# A nanobody against the helix and strand of a TfoX domain

A valine on a strand, offering both a hydrophobic side chain and backbone hydrogen bonds, is the most distinctive residue of this site. Beside it runs a helix bearing leucines, threonines and aspartates. The target is a TfoX N-terminal domain-containing protein from Microbacteriaceae, and the binder is a 121-residue nanobody. None of these binders has been made or assayed, so all structures and outcomes are computed predictions.

Target sequence: MTDSPSVAFDLLTTQLLDDPDLDVSVTVTGLHVRGRLFAYLDDDALVVDLPRSRAADLVERGVAAPVVAGRAEPKGSWVSIADAEDWPELASEAHQFVGEPAVGMDS

Starting binder: QVQLVESGGGVVQPGRSLRLSCAASGFTPDYLFMGWYRQAPGKQRELVASIHDQTGATYYADSVKGRFTISRDNSKNTMYLQMNSLKPEDTAVYYCAKYILEEDKDGEFVWGQGTQVTVSS

Predicted starting complex, target first:
């Protein structure tokens, strides 16, 4: 059995903070890149901000569930990821997407 | 303002053990995690081990798994790194750090001054 969701999120956070070039910081609301929320833990699942087409694909494939109202206004769409084995890859995608300056990916 | 002070470094032979301590003094704000980092001459500082405050979750670099153990004693405001089966490649200055959470802004690291560990015959 894997660690609990809270433990898995803590380990993910440590790994992201280990690389200072990623410009990751933590607040009480979640993980930020350049001041923008890109991921957080809620209800034992990782919620990430992804491009709308990517988010829709993940929901269609059953990897993610849609999130209607996240903790902040998303750049694309919030989705909830229950399987912690998927968290490192999808958090990295969200980090890259949200951290890109003002080049829209949501159309 | 919290200050972190490392101790327990020294010169030891390969295969021996050392235990590092990190004592916090002053007011200690809430923190997300604390950990040990090391920096060998000419290399970048690297994370060795960490422990998260709320969950107690631990992380270890692959190079130290099975040999090093991070622990804490919250009643003494102290963190430890037990280093067993030391190798010459473990030679470095070891720093303790805390990632401090603040309510209205980004969290930040607080660093100790470091303690030297030298593993040589």
């Amino acid at each position: 059995m894997t660690d609990s969701p809270s433990v898995a999120f803590d380990l993910l956070t440590t790994q992201l903070l280990d690389d200072p070039d990623l410009d990751v910081s933590v607040t009480v609301t979640g993980l930020h890149v350049r001041g923008r929320l890109f991921a957080y833990l809620d209800d034992d699942a990782l919620v990430v901000d992804l491009p709308r087409s990517r988010a829709a694909d993940l929901v269609e494939r059953g990897v993610a569930a849609p999130v209607v109202a996240g903790r902040a206004e998303p750049k694309g769409s919030w989705v909830s990821i229950a399987d912690a084995e998927d968290w490192p890859e999808l958090a990295s995608e969200a980090h890259q997407f949200v951290g890109e300056p003002a080049v829209g990916m949501d159309s | 303002q919290v200050q972190l002070v490392e101790s327990g470094g020294g010169v030891v032979q390969p295969g021996r053990s050392l235990r590092l301590s990190c004592a916090a003094s002053g007011f200690t704000p809430d923190y997300l995690f604390m950990g040990w980092y090391r920096q060998a001459p000419g290399k970048q500082r690297e994370l060795v081990a960490s422990i998260h405050d709320q969950t107690g979750a631990t992380y270890y670099a692959d190079s130290v798994k099975g040999r090093f153990t991070i622990s804490r004693d919250n009643s003494k405001n102290t963190m430890y790194l037990q280093m067993n089966s030391l190798k010459p490649e473990d030679t470095a200055v070891y720093y303790c750090a805390k990632y401090i959470l603040e309510e209205d802004k980004d969290g930040e690291f607080v660093w100790g001054q470091g303690t030297q560990v030298t593993v040589s015959s």

Numbering is sequential along each chain and follows no antibody scheme. Numbered residues belong to the binder unless marked as the target's. Each mutant is made from and compared with the working design, the best so far, which is initially the starting binder.

## CDR3 at the strand and the rings near target Leu17

Q: Gly107 in CDR3 makes a backbone-to-backbone hydrogen bond with target Val26. Is the target predicted to be bound less tightly after p.Gly107Trp?

A: Yes, far less tightly, and the mutant cannot be placed on the target with confidence. A bulky indole probably has no room where the two backbones meet.

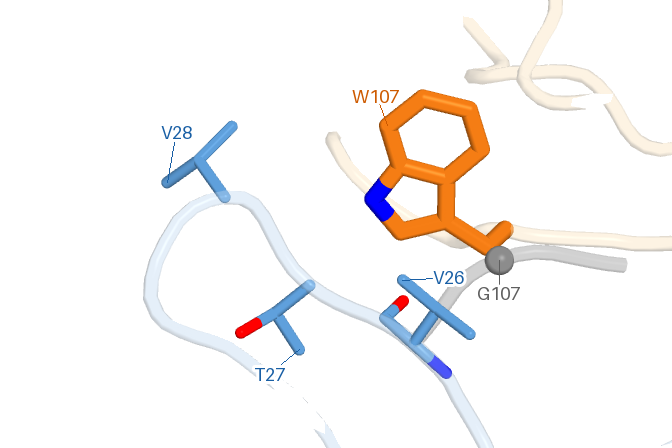
The edit p.Gly107Trp is overlaid on the earlier pose near target Val26, Thr27 and Val28, with the old residue gray, the new one orange and target residues blue. Here and below, any dashes link polar atoms that lie close in one sampled model; the discussion ignores those that don't recur across predictions.

Q: Phe33 in CDR1 rests against target Leu17. Does p.Phe33Asn make the modelled association less stable?

A: Yes, much less stable, and no reliable pose emerges. A small polar amide is likely a poor partner for the leucine's hydrocarbon surface.

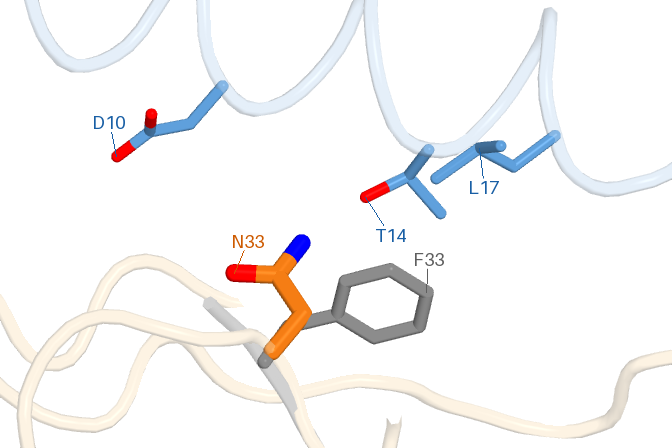
The edit p.Phe33Asn is overlaid on the earlier pose beside target Asp10, Thr14 and Leu17.

Q: Gly107 bonds through its main chain to target Val26. Does predicted binding survive p.Gly107Leu intact?

A: No, it weakens sharply, leaving the binder's position uncertain. Leucine is smaller than tryptophan but apparently still keeps the backbones apart.

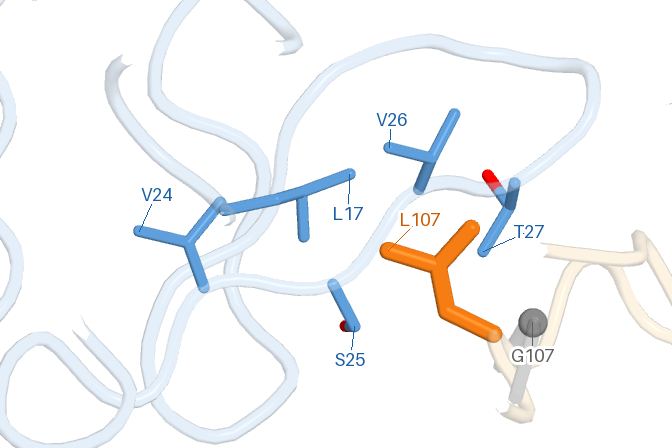
The edit p.Gly107Leu is set on the earlier pose near target Leu17, Ser25 and Val26.

Q: Lys105 only grazes target Val26 and Thr27, near the backbone bond of Gly107. With p.Lys105Asn and p.Gly107Leu together, is the mutant expected to be a stronger or a weaker binder than the working design?

A: A far weaker one, without a dependable pose. Leu107 alone already causes a large loss, so all that can be said of Asn105 is that it brings no rescue.

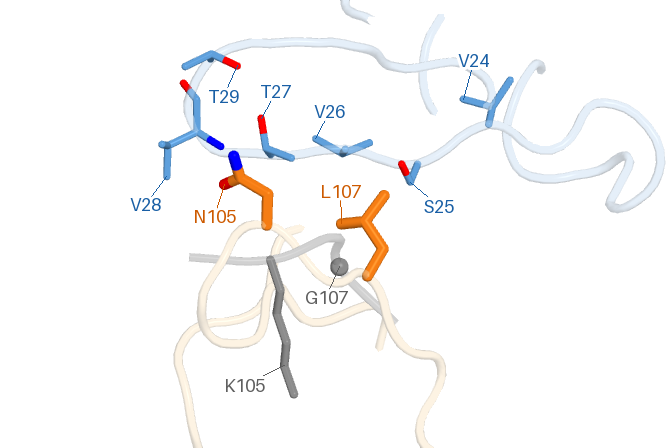
The edits p.Lys105Asn and p.Gly107Leu are overlaid on the earlier pose along target Val24 to Thr29.

Q: Phe109 in CDR3 makes only glancing contact with target Leu17. Should we expect the target to be held less tightly after p.Phe109Val?

A: Yes, the predicted hold is far looser, and the complex is unresolved. So faint a contact does not explain the loss, but the ring may support the shape of CDR3 in a way valine cannot.

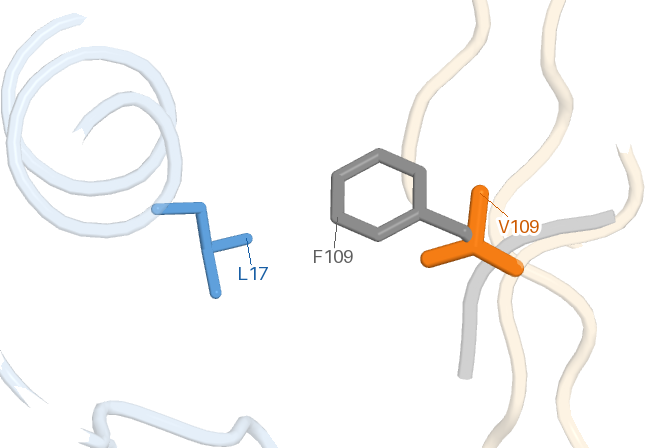
The edit p.Phe109Val is set on the earlier pose beside target Leu17.

Q: Lys105 brushes target Val26 and Thr27. Does p.Lys105Leu make the computed association less stable?

A: Yes, though the drop is less severe than the preceding ones. There is no trustworthy pose to interpret. This largely exposed loop position may suit a charged side chain better than a hydrophobic one.

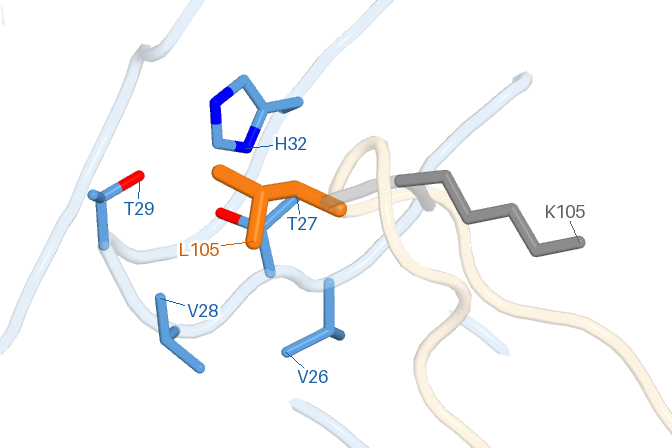
The edit p.Lys105Leu is overlaid on the earlier pose near target Val26, Thr27 and Val28.

## Polar contacts on the helix and strand

Q: His52 in CDR2 lies against target Asp10 and hydrogen-bonds to its backbone and to target Thr14. Asp106 in CDR3 touches and hydrogen-bonds to target Ser25. Does modelled binding survive p.His52Lys with p.Asp106Ser intact?

A: No, it weakens greatly, and no convincing complex forms. Flexible lysine may fail to reproduce the histidine ring's bonding geometry, and serine may fall short of its partner, but the two effects cannot be separated.

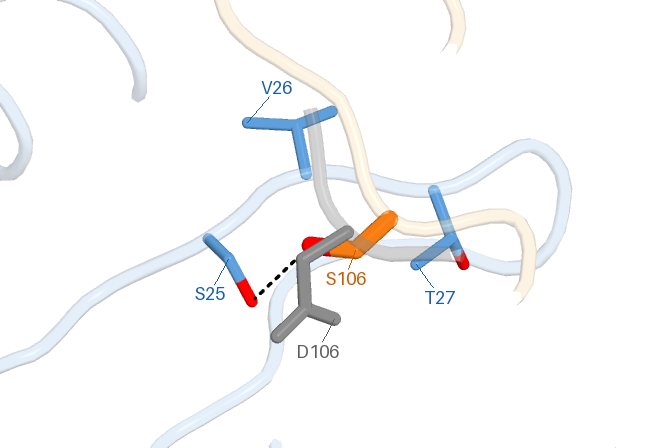
The edit p.Asp106Ser appears with target Ser25, Val26 and Thr27.

Q: Asp106 sits against target Ser25 and shares a hydrogen bond with it. Does p.Asp106Glu give a stronger or a weaker predicted binder?

A: A stronger one, which becomes the working design. Glu106 keeps both interactions with target Ser25 and also reaches target Thr27. The extra methylene plausibly lets it lie along more of the strand with no change in charge.

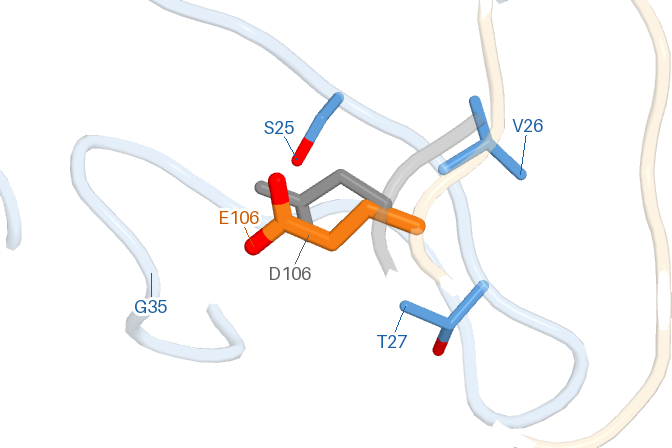
The edit p.Asp106Glu appears with target Ser25, Val26, Thr27 and Gly35.

## The hydrophobic patch between helix and strand

Q: Phe33 leans on target Leu17. Is the target expected to be bound less tightly after p.Phe33Met?

A: No, about equally tightly in the prediction, and the working design keeps Phe33. Met33 settles against target Thr14 instead. Together with the asparagine result, this suggests that a sizeable nonpolar side chain matters more here than an aromatic ring.

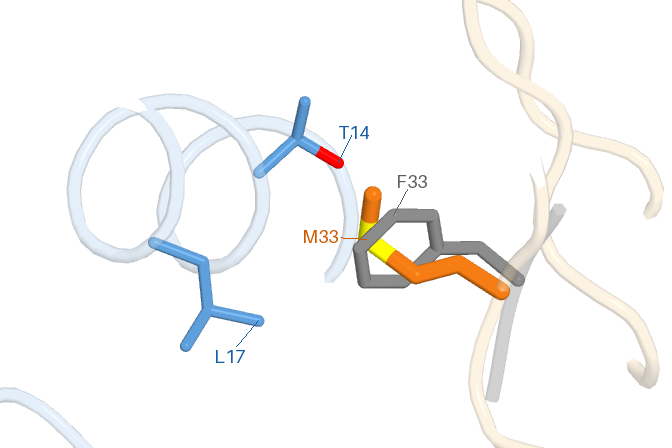
The edit p.Phe33Met is shown beside target Thr14 and Leu17.

Q: In CDR3, Tyr99 contacts target Leu17 and Val26 and hydrogen-bonds to the latter's backbone, while Leu101 covers target Val26 and Thr27. Do p.Tyr99Leu and p.Leu101Trp make the modelled association less stable?

A: Yes, far less stable, with no clear placement of the binder. Leucine lacks the tyrosine's hydroxyl and reach, and tryptophan may crowd the strand. Either edit, or both, could be responsible.

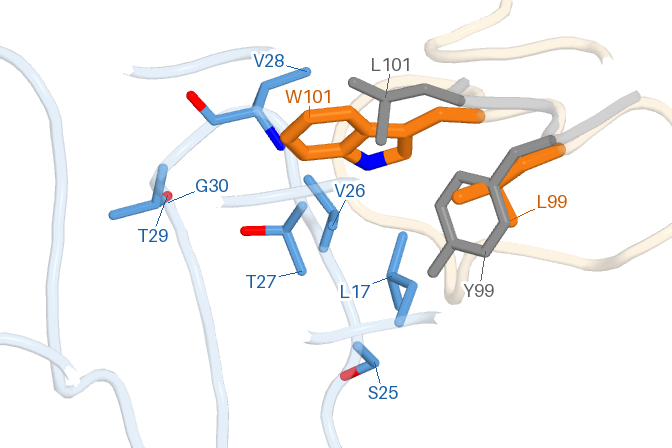
The edits p.Tyr99Leu and p.Leu101Trp are overlaid on the earlier pose near target Leu17, Val26 and Thr27.

## CDR2 along the helix and the adjoining patch

Q: Thr58 in CDR2 scarcely reaches target Leu11. Does predicted binding survive p.Thr58Ile intact?

A: Yes, and it improves, so Ile58 joins Glu106 in the working design. Ile58 is still only in marginal contact with target Leu11, and Glu106 loses its hydrogen bond to target Ser25. The contacts do not explain the gain. Isoleucine, branched like threonine but nonpolar, may help to settle CDR2.

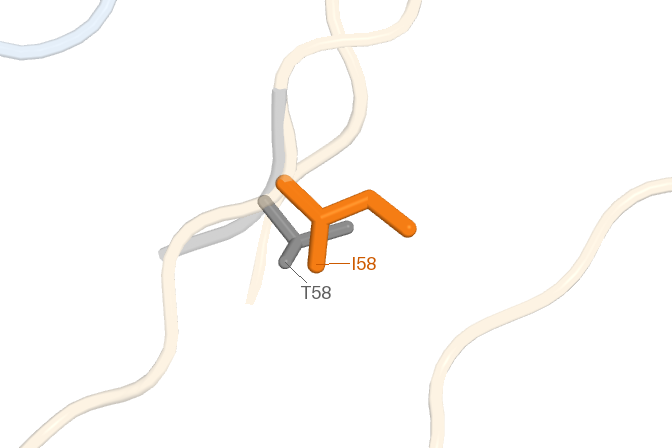
The edit p.Thr58Ile is shown with no target residue close enough to draw.

Q: Tyr99 spans target Leu17 and Val26 and bonds to the valine's backbone. Is the p.Tyr99Asn mutant modelled as a stronger or a weaker binder than the working design?

A: A much weaker one, whose pose is uncertain. Asparagine can form hydrogen bonds, but it is probably too short to make this one and has no ring to cover the two hydrophobic side chains.

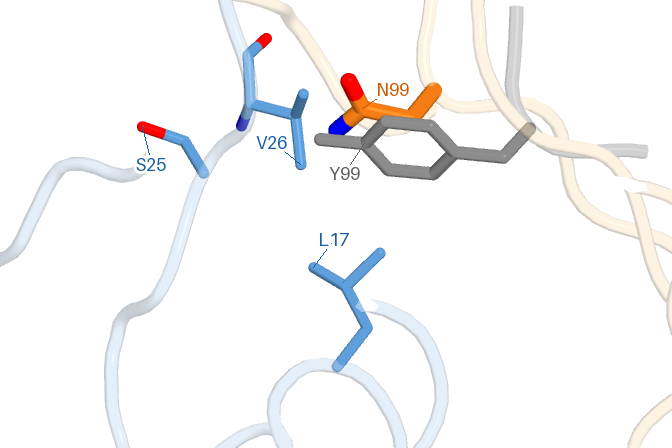
The edit p.Tyr99Asn appears with target Leu17, Ser25 and Val26.

Q: Leu32 in CDR1 touches target Val26, and Ala57 in CDR2 nestles against target Val7 and Leu11. Is the target predicted to be bound less tightly after p.Leu32Phe with p.Ala57Tyr?

A: Yes, far less tightly, and the new contacts cannot be assigned reliably. Both edits add bulk where the surfaces already meet, so crowding is plausible, though neither can be singled out.

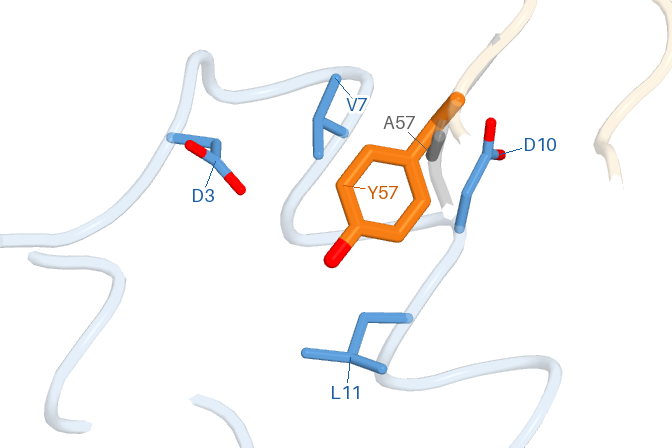
The edit p.Ala57Tyr appears with target Asp3, Val7, Asp10 and Leu11.

Q: With Ile58 now present, Phe33 still meets target Leu17. Does p.Phe33Met make the computed association less stable in this setting?

A: No, stability is about the same, and Phe33 stays. Met33 again lies against target Thr14. Tyr59 also gains contact with that threonine, and Glu106 recovers its hydrogen bond to target Ser25, which shows that added contacts need not improve a design.

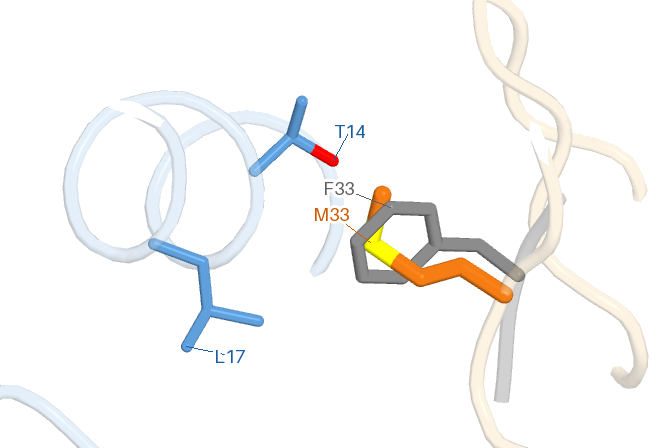
The edit p.Phe33Met is drawn with target Thr14 and Leu17.

Q: Ala57 fits against target Val7 and Leu11. Does modelled binding survive p.Ala57His intact?

A: No, it weakens greatly. His57 retains contact with target Val7 but loses target Leu11. His52 gains a hydrogen bond to target Asp10, while framework Leu47 no longer rests on target Asp18. The larger side chain may lever the binder out of its close fit along the helix.

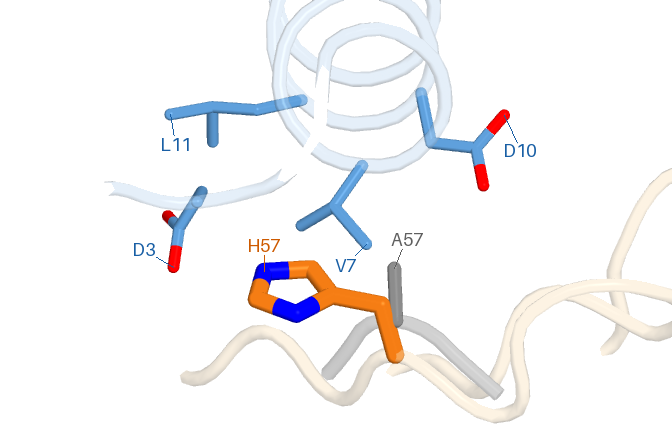
The edit p.Ala57His is drawn with target Asp3, Val7, Asp10 and Leu11.

## The CDR3 loop and the margins of the site

Q: Gly107 pairs its backbone with that of target Val26. Does p.Gly107Pro give a stronger or a weaker predicted binder?

A: A far weaker one, with no well-defined pose. Proline lacks an amide hydrogen and restricts the backbone. Since tryptophan and leucine also fare badly, the position probably depends on glycine's small size, its conformational freedom or both.

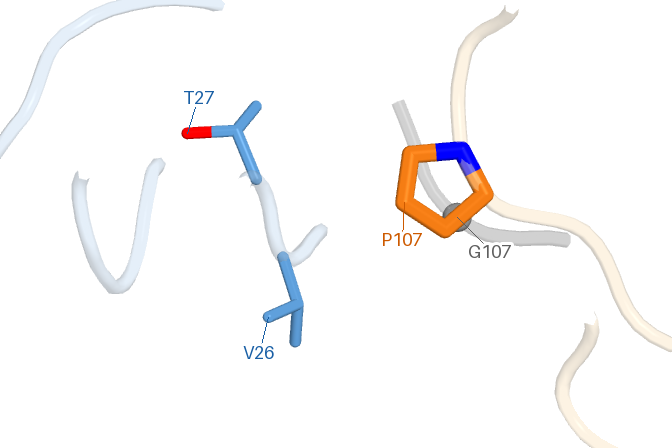
The edit p.Gly107Pro is overlaid on the earlier pose beside target Val26 and Thr27.

Q: Glu106 now rests on target Ser25 without a hydrogen bond, and Phe109 skims target Leu17. Is the target expected to be held less tightly after p.Glu106Thr with p.Phe109Tyr?

A: No, the predicted hold is tighter, and both edits enter the working design. Thr106 only brushes target Ser25, Val26 and Thr27, and Tyr109 still just skims target Leu17. Tyr59 gains contact with target Thr14, while a backbone hydrogen bond between Leu47 and target Asp18 disappears. These contacts offer no clear explanation, and neither edit can be credited alone. Position 106 evidently need not be acidic, and tyrosine may preserve support that valine could not give at 109.

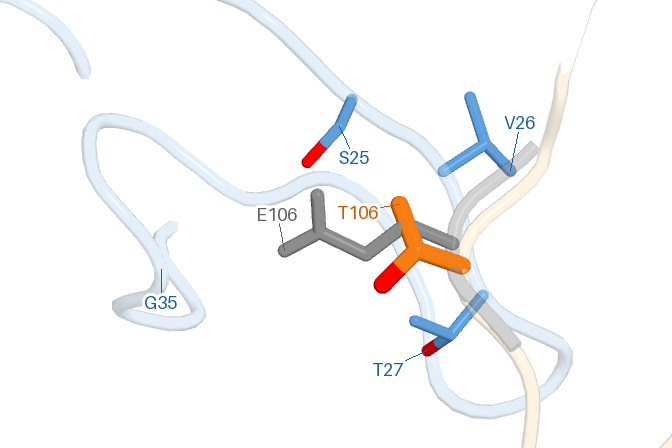
The edit p.Glu106Thr appears with target Ser25, Val26, Thr27 and Gly35.

Q: Glu102 in CDR3 lightly touches target Val28. Does p.Glu102Met make the modelled association less stable?

A: Yes, it becomes less stable. Met102 has no consistent target contact, and the binder adopts a different pose. The charged glutamate may help to orient the loop, although its faint contact does not establish this.

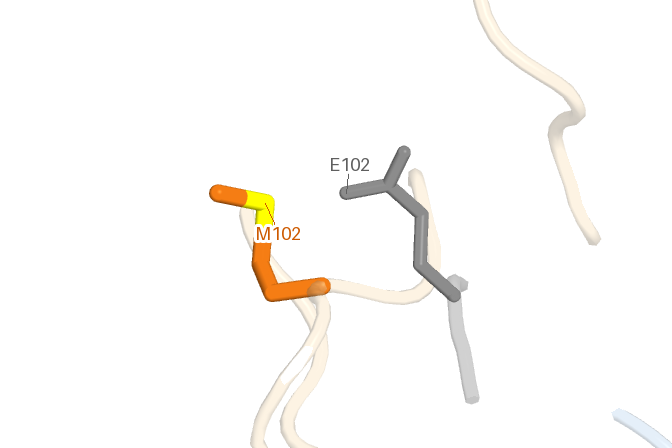
The edit p.Glu102Met is shown with the earlier binder overlaid on the mutant's pose and no target residue near enough to draw.

Q: Ser50 in CDR2 just reaches target Thr14. Does predicted binding survive p.Ser50Gly intact?

A: No, it weakens sharply. Gly50 makes no lasting contact with the target, and the pose changes. The lost contact seems too slight to account for this, so glycine may instead loosen the strand that carries His52.

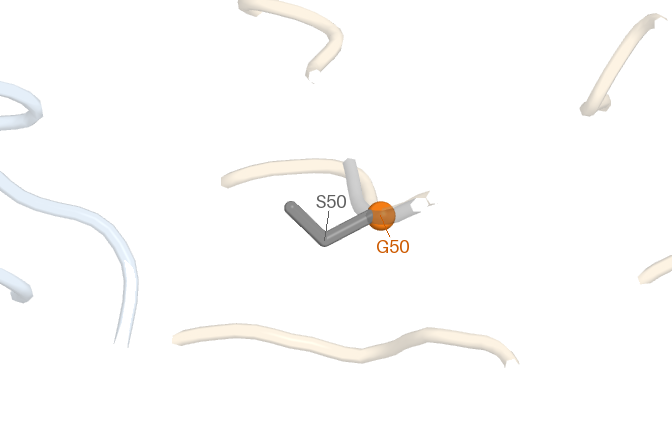
The edit p.Ser50Gly is shown with the earlier binder set on the mutant's pose and no target residue within drawing range.

## The whole interface

The best design overall carries p.Thr58Ile, p.Asp106Thr (by way of glutamate) and p.Phe109Tyr. It is predicted to bind far better than the starting binder, and its interface is modelled with moderate confidence.

Final binder: QVQLVESGGGVVQPGRSLRLSCAASGFTPDYLFMGWYRQAPGKQRELVASIHDQTGAIYYADSVKGRFTISRDNSKNTMYLQMNSLKPEDTAVYYCAKYILEEDKTGEYVWGQGTQVTVSS

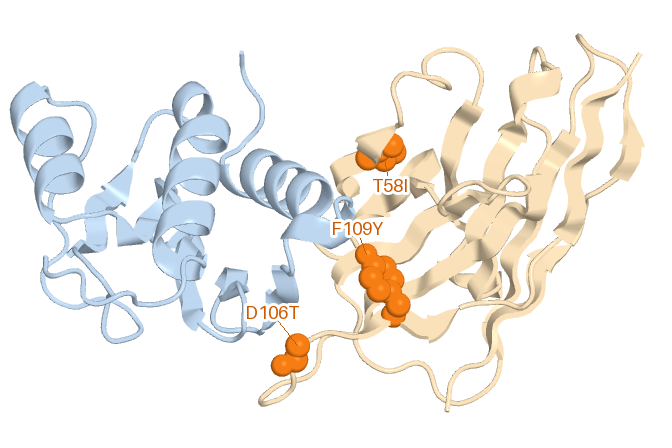
The final complex has the target in pale blue and the binder in pale orange, with side chains that differ from the start as orange spheres.

What does this target want from a binder? At the strand and hydrophobic patch, the predictions favor Gly107 for backbone pairing with target Val26, and Tyr99 for bonding to the same backbone while bridging to target Leu17. Leu32 and Leu101 add nonpolar contact around the valine, although neither is varied alone. Position 33 calls for a sizeable hydrophobic side chain, either phenylalanine or methionine.

Along the helix, they favor a small residue such as Ala57 against target Val7 and Leu11. In the final model His52 hydrogen-bonds to target Asp10 and Thr14, Thr55 bonds to target Asp10 and touches target Ser6, Tyr59 lies on target Thr14, and Leu47 meets target Asp18. The separate contributions of these four binder residues are untested.

At the margins, the predictions favor Ile58 and the pairing of Thr106 with Tyr109, with Ser50, Glu102 and Lys105 retained. They argue against replacing Gly107, adding bulk at 57, putting a short polar residue at 33 or 99, removing the ring at 109, introducing glycine at 50, or trading the charges at 102 and 105 for hydrophobic side chains.